Q: The target is a TetR family transcriptional regulator C-terminal domain-containing protein from Paraburkholderia.

Target sequence: MEVVSDYLQRFKVALDQITNRHKDAPSRLRAYAELFSLGSKDEMFPLCTALAAELGALPERMRTQTVQFFNIHLAWLEKILDIGSDKNELELTSTPEEAAITLLSALEGGAVVGWALSKPEIVPIGFHAIVKLWSQAE

Starting minibinder sequence: SPPPSEKTIRQIRFAKHLLNFLRSVYDKYVSGKMSFERAAYASDFGAVLLGGLLPDDMLEQLKGIDPDDPEEFARKLIEITEKYIRRLE

Predicted complex (target, then binder):
Amino acid sequence: MEVVSDYLQRFKVALDQITNRHKDAPSRLRAYAELFSLGSKDEMFPLCTALAAELGALPERMRTQTVQFFNIHLAWLEKILDIGSDKNELELTSTPEEAAITLLSALEGGAVVGWALSKPEIVPIGFHAIVKLWSQAE
Amino acid sequence: SPPPSEKTIRQIRFAKHLLNFLRSVYDKYVSGKMSFERAAYASDFGAVLLGGLLPDDMLEQLKGIDPDDPEEFARKLIEITEKYIRRLE
């Protein structure tokens, strides 16, 4: 019953480690993208596509766990963006919440394009381009 | 006996994608093509999805596996996923 919750908590620990290992928001965001960028090479994108396609036939807790997974990632991204904006490390074009959704969407969209083109290096490109744009406020 | 329901067919289809993912993680980690950190992340992701898929009577099999040993973790997850598929097929 709580075993899945324990594995979800490990994602929070991994994200906290990124925060602690890097000195500023751009570095933290780049490390986040690196963690996520290998999905297409690991059969992760086909698995994620299958999840979306078959979700209606899977137990209800699968939807709950998926929501929790995305919420953990969005919350961390929002925090990093908010702190980075406050420290003038980033100049955001939207609220930290909207910016977090934008970055995650870019990474997910990159997974689609990277898979379609058989070019896994494409997965993080949009994410990095957006972070670079926001970092140019220096 | 009657053919499997559409729901069961879809569950098997998803489980086979999960199995392919877990096998890829295992193979790449043991061959040195995947870092410890990525293998741990990917195996945790696989465990969450498997926990969301398994019936209650199989959920106990996820307990007691050391998630900080990605080789053992992925191998055990593969075994559990294979058992699940066989049960439905």

A: All structures and outcomes here are computed predictions, untested by experiment.

Q: Binder Leu62 touches target Val3, and its backbone hydrogen-bonds to target Tyr7. Does L62F push predicted affinity up or down?

A: Neither, it seems, so the starting design remains the reference for comparison. The ring rests against both residues, but the hydrogen bond goes, perhaps an even trade.

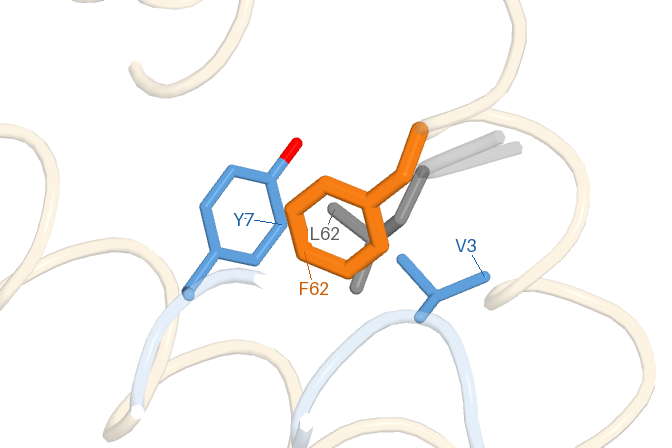
L62F beside target Val3 and Tyr7, with the old side chain gray, the new one orange and target residues blue. Throughout, dashed lines are the polar contacts of just the one model drawn; some don't hold up in repeat predictions, and the text doesn't count them.

Q: Binder Arg10 forms a salt bridge with target Glu54, hydrogen-bonds to the target's Ala53 backbone and touches its Ala57. Would R10L disrupt binding?

A: Yes, predicted binding weakens. Leucine still touches target Glu54 and Ala57 but cannot form either polar interaction, the likely cost.

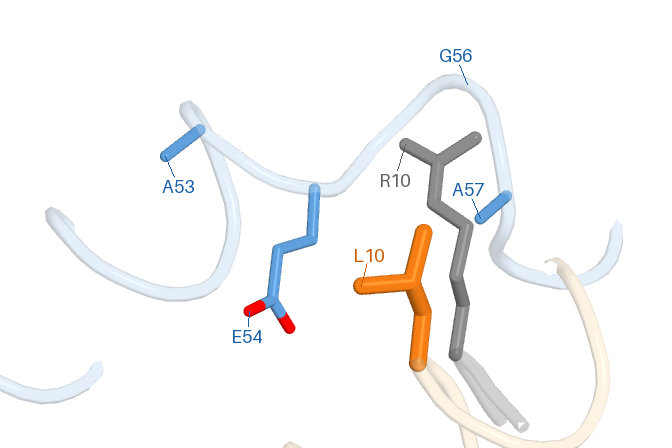
R10L with target Ala53, Glu54 and Ala57.

Q: Binder Lys28 hydrogen-bonds to the target's Lys41 backbone, and binder Phe45 contacts target Phe11, Met44, Leu47, Cys48 and Phe69. The backbones of binder Gly51 and Gly52 bond to target Arg61 and Gln65, respectively. Would K28L/F45Q/G51A/G52A be expected to raise or lower binding?

A: Raise it, most likely, and this candidate becomes the reference. Leu28 touches target Lys41, Gln45 keeps target Phe11 and Phe69, and Ala51 makes only glancing contact. Ala52 meets target Arg61 and Met62, bonding to the former through its backbone. Replacing glycines with alanine may steady the helix, but no mutation can be credited individually.

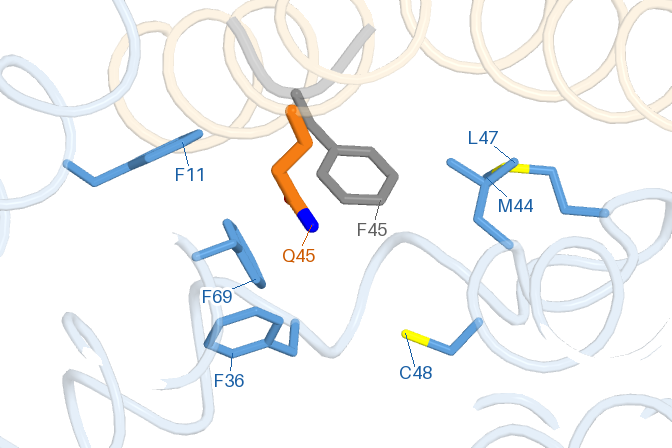
F45Q with target Phe11, Met44, Leu47 and Phe69.

Q: Consider M58E, at a binder position with no lasting target contact. Does it raise, lower or preserve binding?

A: It preserves predicted binding, and the reference stays. Glutamate also makes no lasting contact, which probably explains the indifference.

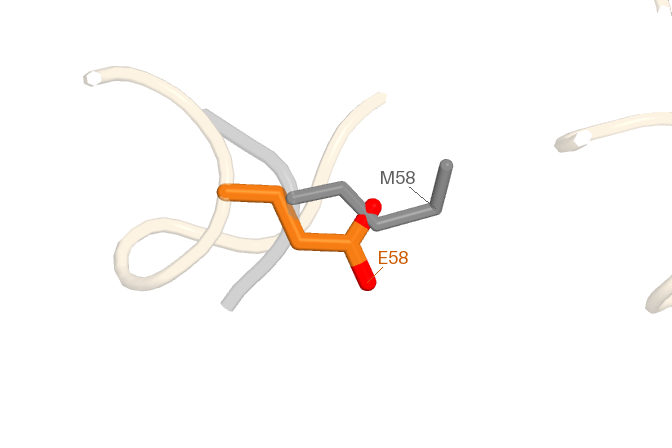
M58E, with no target residue near enough to draw.

Q: Binder Phe21 lies against target Met44 and Leu47. Which way does binding move with F21H?

A: Downward, in the prediction. Histidine keeps both neighbors, but binder Leu18 loses target Leu47, and binder Gln45 loses target Phe69. A more polar ring may suit this greasy patch less well.

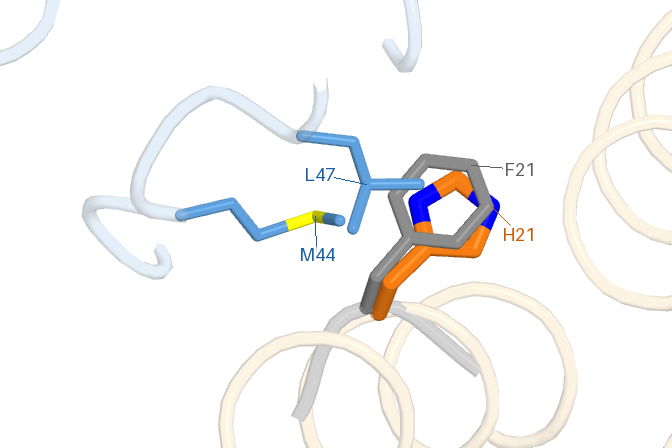
F21H with target Met44 and Leu47.

Q: Binder Pro55, in a loop, grazes target Arg61. True or false: P55W would boost affinity.

A: False; predicted affinity falls sharply. Tryptophan finds no stable partner. The contacts don't explain so large a drop, though proline's rigidity may shape the loop.

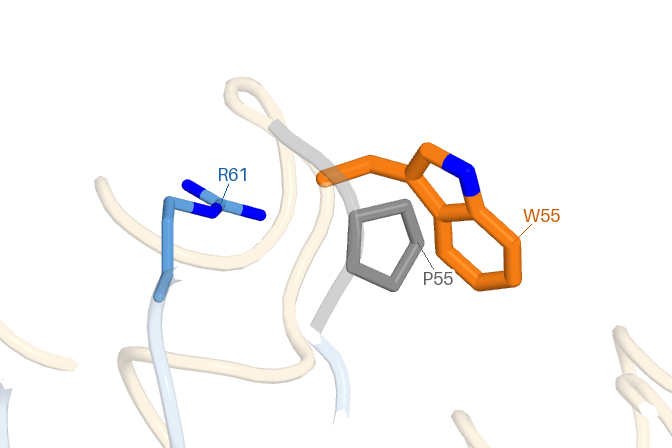
P55W with target Arg61.

Q: Binder Phe14 nestles among target Ala50, Leu51, Glu54, Leu58 and Met62. Binder Ser24 touches target Met44, and binder Ala52 meets target Arg61 and Met62. Does F14W/S24I/A52D push affinity up or down?

A: Far down, by the prediction, with no reliable placement of the binder. Tryptophan might crowd the pocket, or aspartate might be poorly tolerated beside target Met62.

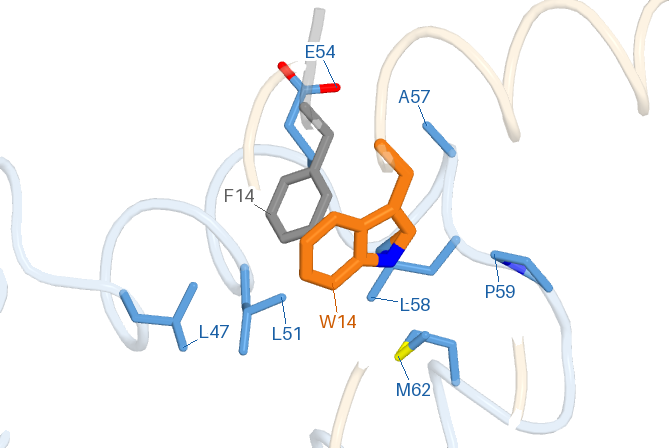
F14W with target Leu51, Glu54, Leu58 and Met62.

Q: Binder Tyr41 contacts target Phe11, Ala14, Leu35 and Phe36 and hydrogen-bonds to target His73. Would F21W/Y41M/A52W/P55W, which also alters the binder's contacts with target Met44, Leu47, Arg61 and Met62, disrupt binding?

A: Yes, predicted binding suffers badly, and the complex is too uncertain to read. P55W was already damaging alone, so the others' share is unknown.

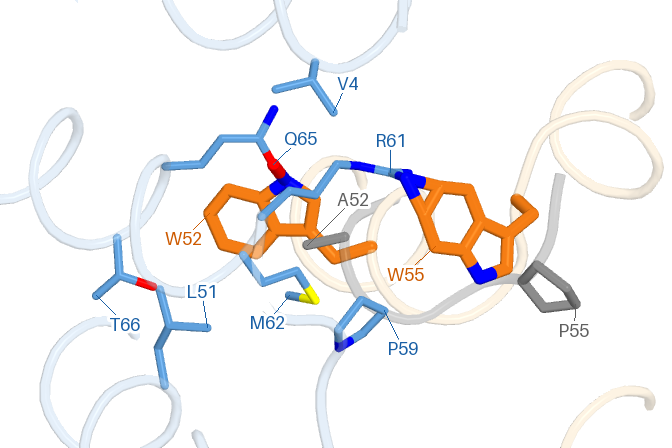
A52W and P55W with target Arg61, Met62 and Gln65.

Q: Binder Arg10 and Phe14 flank target Glu54. The backbones of binder Leu54 and Pro67 bond to target Arg61 and Arg10, respectively. Would R10V/F14K/L54Q/P67E be expected to raise or lower binding?

A: Lower it greatly, most likely. No dependable binding arrangement emerges. Removing a salt-bridging arginine and putting charge into a largely hydrophobic pocket are both plausible causes.

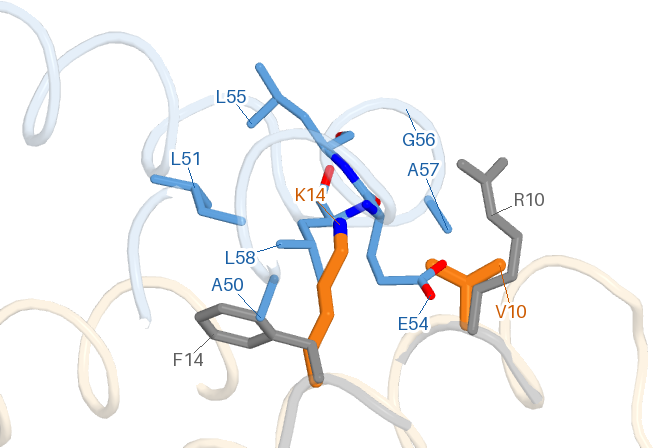
F14K and R10V, overlaid on the reference's pose, with target Leu51, Glu54 and Leu58.

Q: Consider R13N/L54S/K63M. Binder Arg13 pairs with target Glu54, binder Leu54 bonds to target Arg61, and binder Lys63 touches target Val3. Does it raise, lower or preserve binding?

A: It lowers predicted binding. Asn13 only brushes target Glu54, while Ser54 and Met63 disengage. The lost salt bridge and hydrogen bond may both matter.

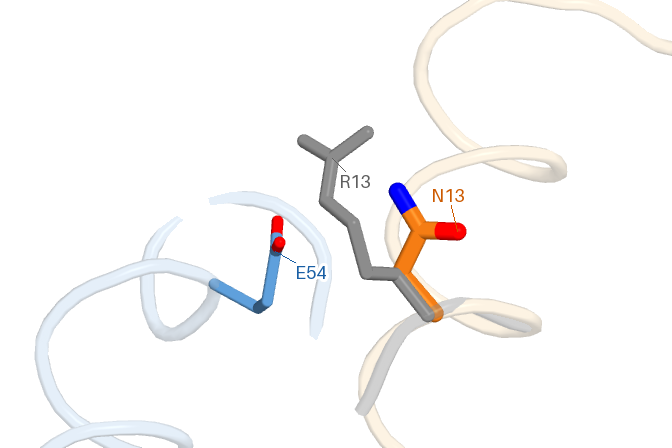
R13N with target Glu54.

Q: Binder Phe21 touches target Met44 and Leu47, binder Leu22 has no regular partner, and binder Phe73 leans on target Tyr7. Which way does binding move with F21H/L22F/F73H?

A: Upward, in the prediction, giving a new reference. His21 keeps its neighbors, Phe22 stays off the interface, and His73 adds a hydrogen bond to target Tyr7. Since F21H alone was unfavorable, its companions probably compensate, through that bond or Phe22's effect within the binder.

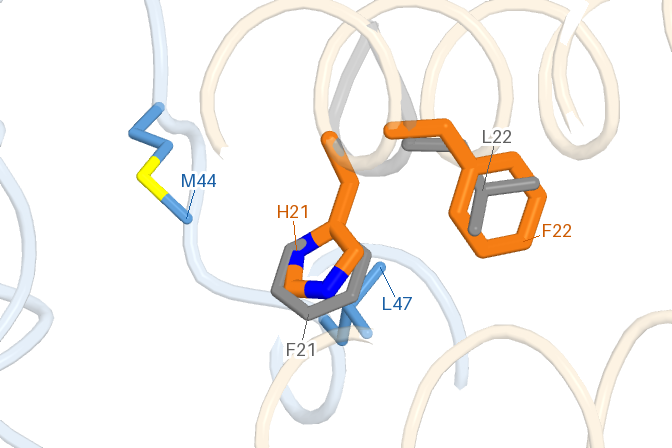
F21H and L22F with target Met44 and Leu47.

Q: Binder Arg38 touches target Glu34. Binder Asp44 contacts target Tyr7 and Phe11 and pairs with target Arg10, while binder Ala52 meets target Arg61 and Met62. True or false: R38K/D44W/A52W would boost affinity.

A: False; predicted affinity drops steeply. Lys38 gains a salt bridge to target Glu34, and Trp52 reaches target Leu58, Met62, Gln65 and Thr66. But Trp44 cannot pair with target Arg10, and binder Arg10 loses its bond to target Ala53. The added bulk may shift the binder.

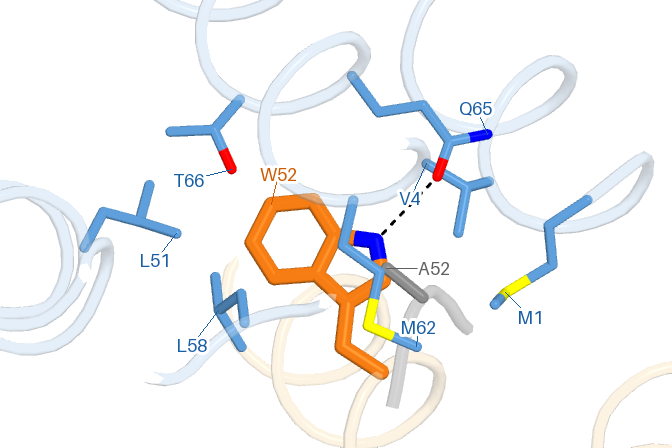
A52W with target Leu58, Met62, Gln65 and Thr66.

Q: Binder Phe14 fills the pocket by target Leu51, and binder Ala52 touches target Met62. Binder Leu18 and Ala51 skim target Leu47 and Val4, respectively. Does F14M/L18S/A51I/A52M push affinity up or down?

A: Well down, by the prediction. Met14 retains only target Glu54, and Ser18 loses touch. Ile51 reaches target Val4 and Tyr7, and Met52 target Leu51 and Gln65, but these gains apparently cannot offset the vacated pocket.

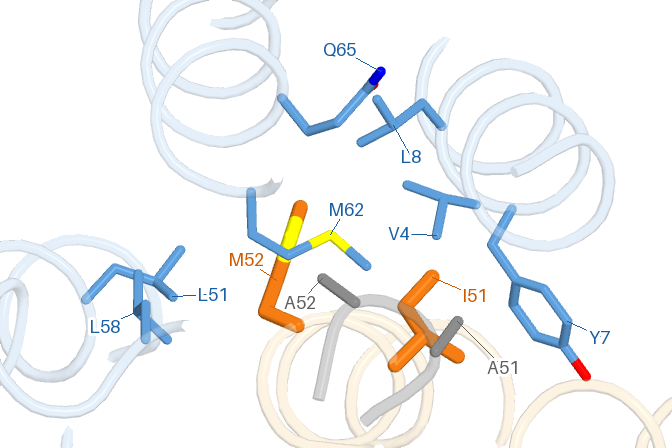
A52M and A51I with target Val4, Tyr7, Leu51 and Gln65.

Q: In the current reference, binder Leu62 touches only target Val3. Would L62F disrupt binding here?

A: No, it enhances predicted binding and is carried forward. The ring spans target Val3 and Tyr7. This mutation was neutral earlier, so context matters: perhaps it helps because there is now no backbone hydrogen bond to give up.

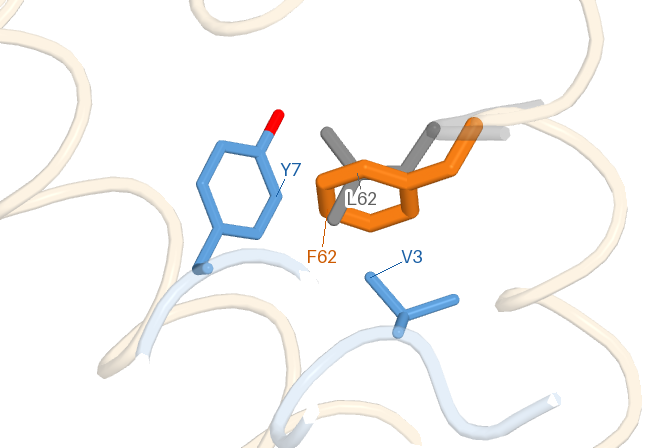
L62F with target Val3 and Tyr7.

Q: With binder Phe62 against target Val3 and Tyr7, would F62V be expected to raise or lower binding?

A: Lower it, most likely. Valine scarcely reaches either residue, suggesting that hydrophobicity without length is not enough.

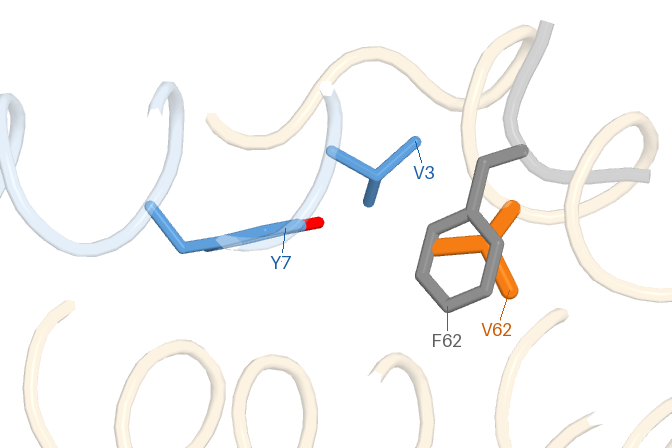
F62V with target Val3 and Tyr7.

Q: Consider Y41K/L53V/F62Y. Binder Tyr41 sits between target Phe11, Phe36 and His73, binder Leu53 touches target Met62, and binder Phe62 covers target Val3 and Tyr7. Does it raise, lower or preserve binding?

A: It lowers predicted binding severely, leaving the binder's position unresolved. Lysine in an aromatic pocket is a likely culprit, though it is not isolated.

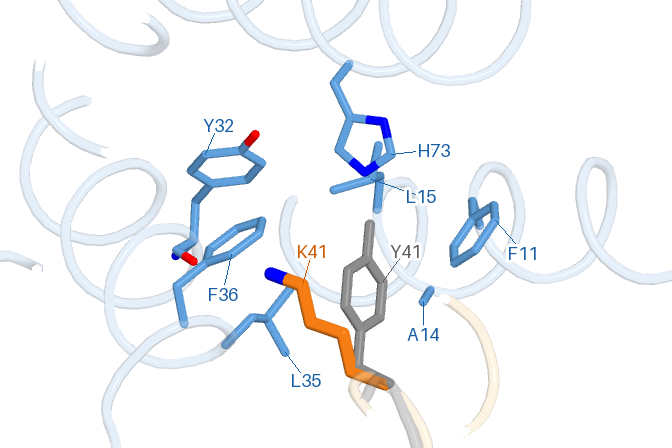
Y41K, overlaid on the reference's pose, with target Phe11, Leu35, Phe36 and His73.

Q: Binder Arg13 pairs with target Glu54, binder Phe14 occupies the adjacent pocket, and binder Phe62 contacts target Val3 and Tyr7. Which way does binding move with R13H/F14N/F62W?

A: Sharply downward, in the prediction. Trp62 keeps both partners and hydrogen-bonds to target Tyr7, but His13 and Asn14 make only faint contact. Losing the salt bridge and pocket packing probably dominates.

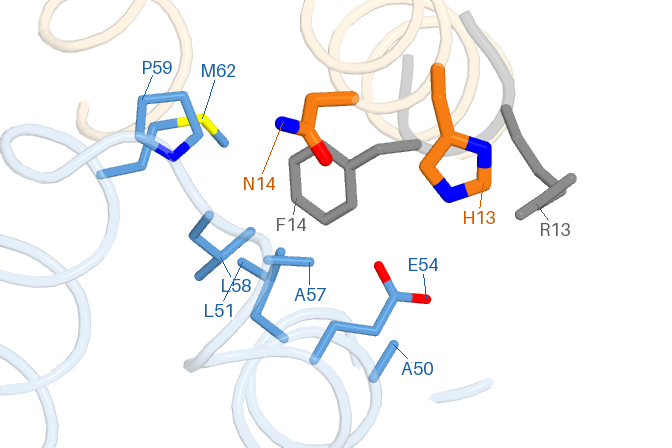
F14N and R13H with target Leu51, Glu54 and Leu58.

Q: Binder Asp44 pairs with target Arg10, binder Ala47 and Phe62 touch target Tyr7, and binder Leu54 bonds to target Arg61. True or false: D44K/A47P/L54I/F62M would boost affinity.

A: False; predicted affinity plunges. Ile54 keeps the backbone bond and Pro47 still touches target Tyr7, but Lys44 retains only target Phe11, and Met62 only target Val3. Lysine may repel target Arg10, and proline may distort the helix.

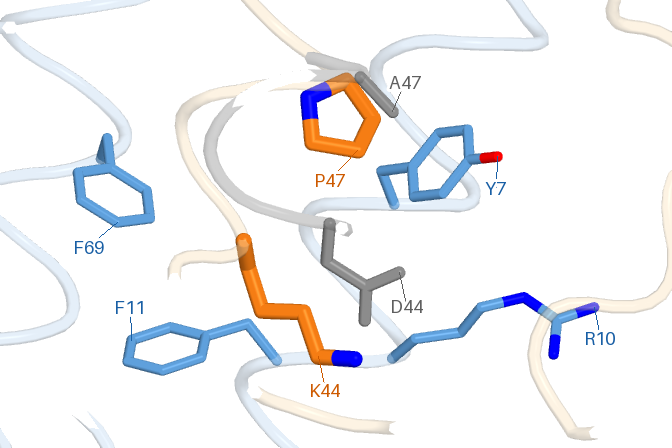
D44K and A47P with target Tyr7, Arg10 and Phe11.

Q: Binder Arg10 pairs with target Glu54, binder Gln11 hydrogen-bonds to the target's Ala57 backbone, and binder Leu54 bonds to target Arg61. Does R10E/Q11L/L54Q push affinity up or down?

A: Strongly down, by the prediction. Glu10 and Gln54 hardly reach the target, and Leu11 trades its hydrogen bond for contact with target Pro59. Repulsion between binder Glu10 and target Glu54 probably contributes.

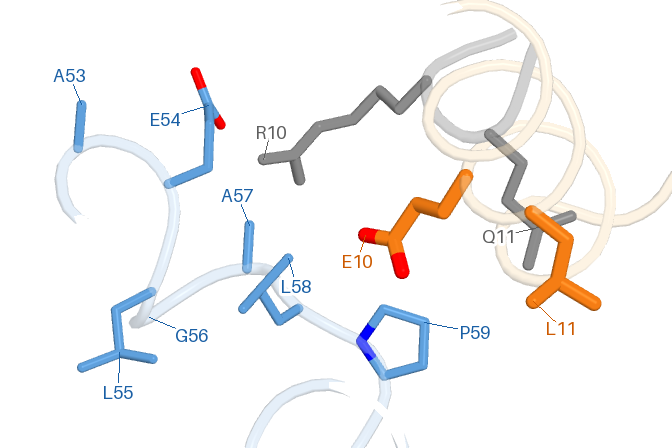
R10E and Q11L with target Ala53, Glu54, Ala57 and Pro59.

Q: Which design comes out best overall?

A: The one carrying F21H/L22F/K28L/F45Q/G51A/G52A/L62F/F73H. It has a confidently modelled interface and is predicted to bind far better than the start.

Final sequence: SPPPSEKTIRQIRFAKHLLNHFRSVYDLYVSGKMSFERAAYASDQGAVLLAALLPDDMLEQFKGIDPDDPEEHARKLIEITEKYIRRLE

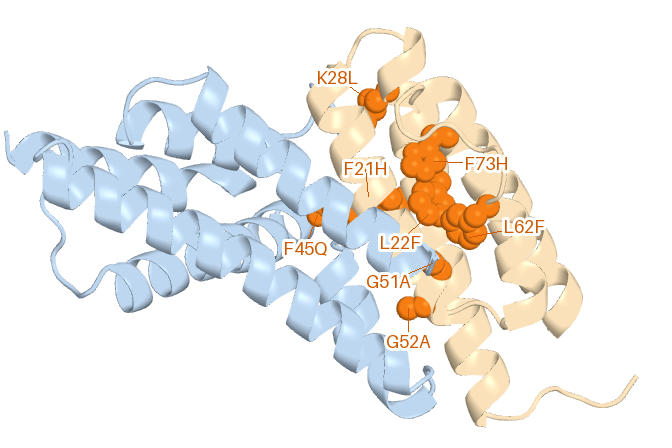
The final complex, with the target pale blue, the binder pale orange and side chains that differ from the start as orange spheres.

Q: What does this target want from a binder?

A: The predictions favor aromatic anchors bordered by complementary charges. Binder Phe14 fills the pocket by target Leu51, Leu58 and Met62, and binder Tyr41 the one by target Phe11, Phe36 and His73. Every candidate replacing either fared much worse, though always with other mutations present.

Target Glu54 favors arginines at binder positions 10 and 13, and target Arg10 favors aspartate at binder position 44. Target Tyr7 is well served by binder Phe62 alongside the hydrogen-bonding His73. Single mutations give the clearest support to binder Arg10, Pro55 and Phe62, while position 58 tolerates glutamate. Binder His21 is retained, but was unfavorable alone.

The predictions argue against reversing those charges, shortening binder Phe62 or putting tryptophan in place of binder Pro55. Less certainly, they also disfavor polar replacements for the anchors and anything larger than alanine at binder positions 51 and 52.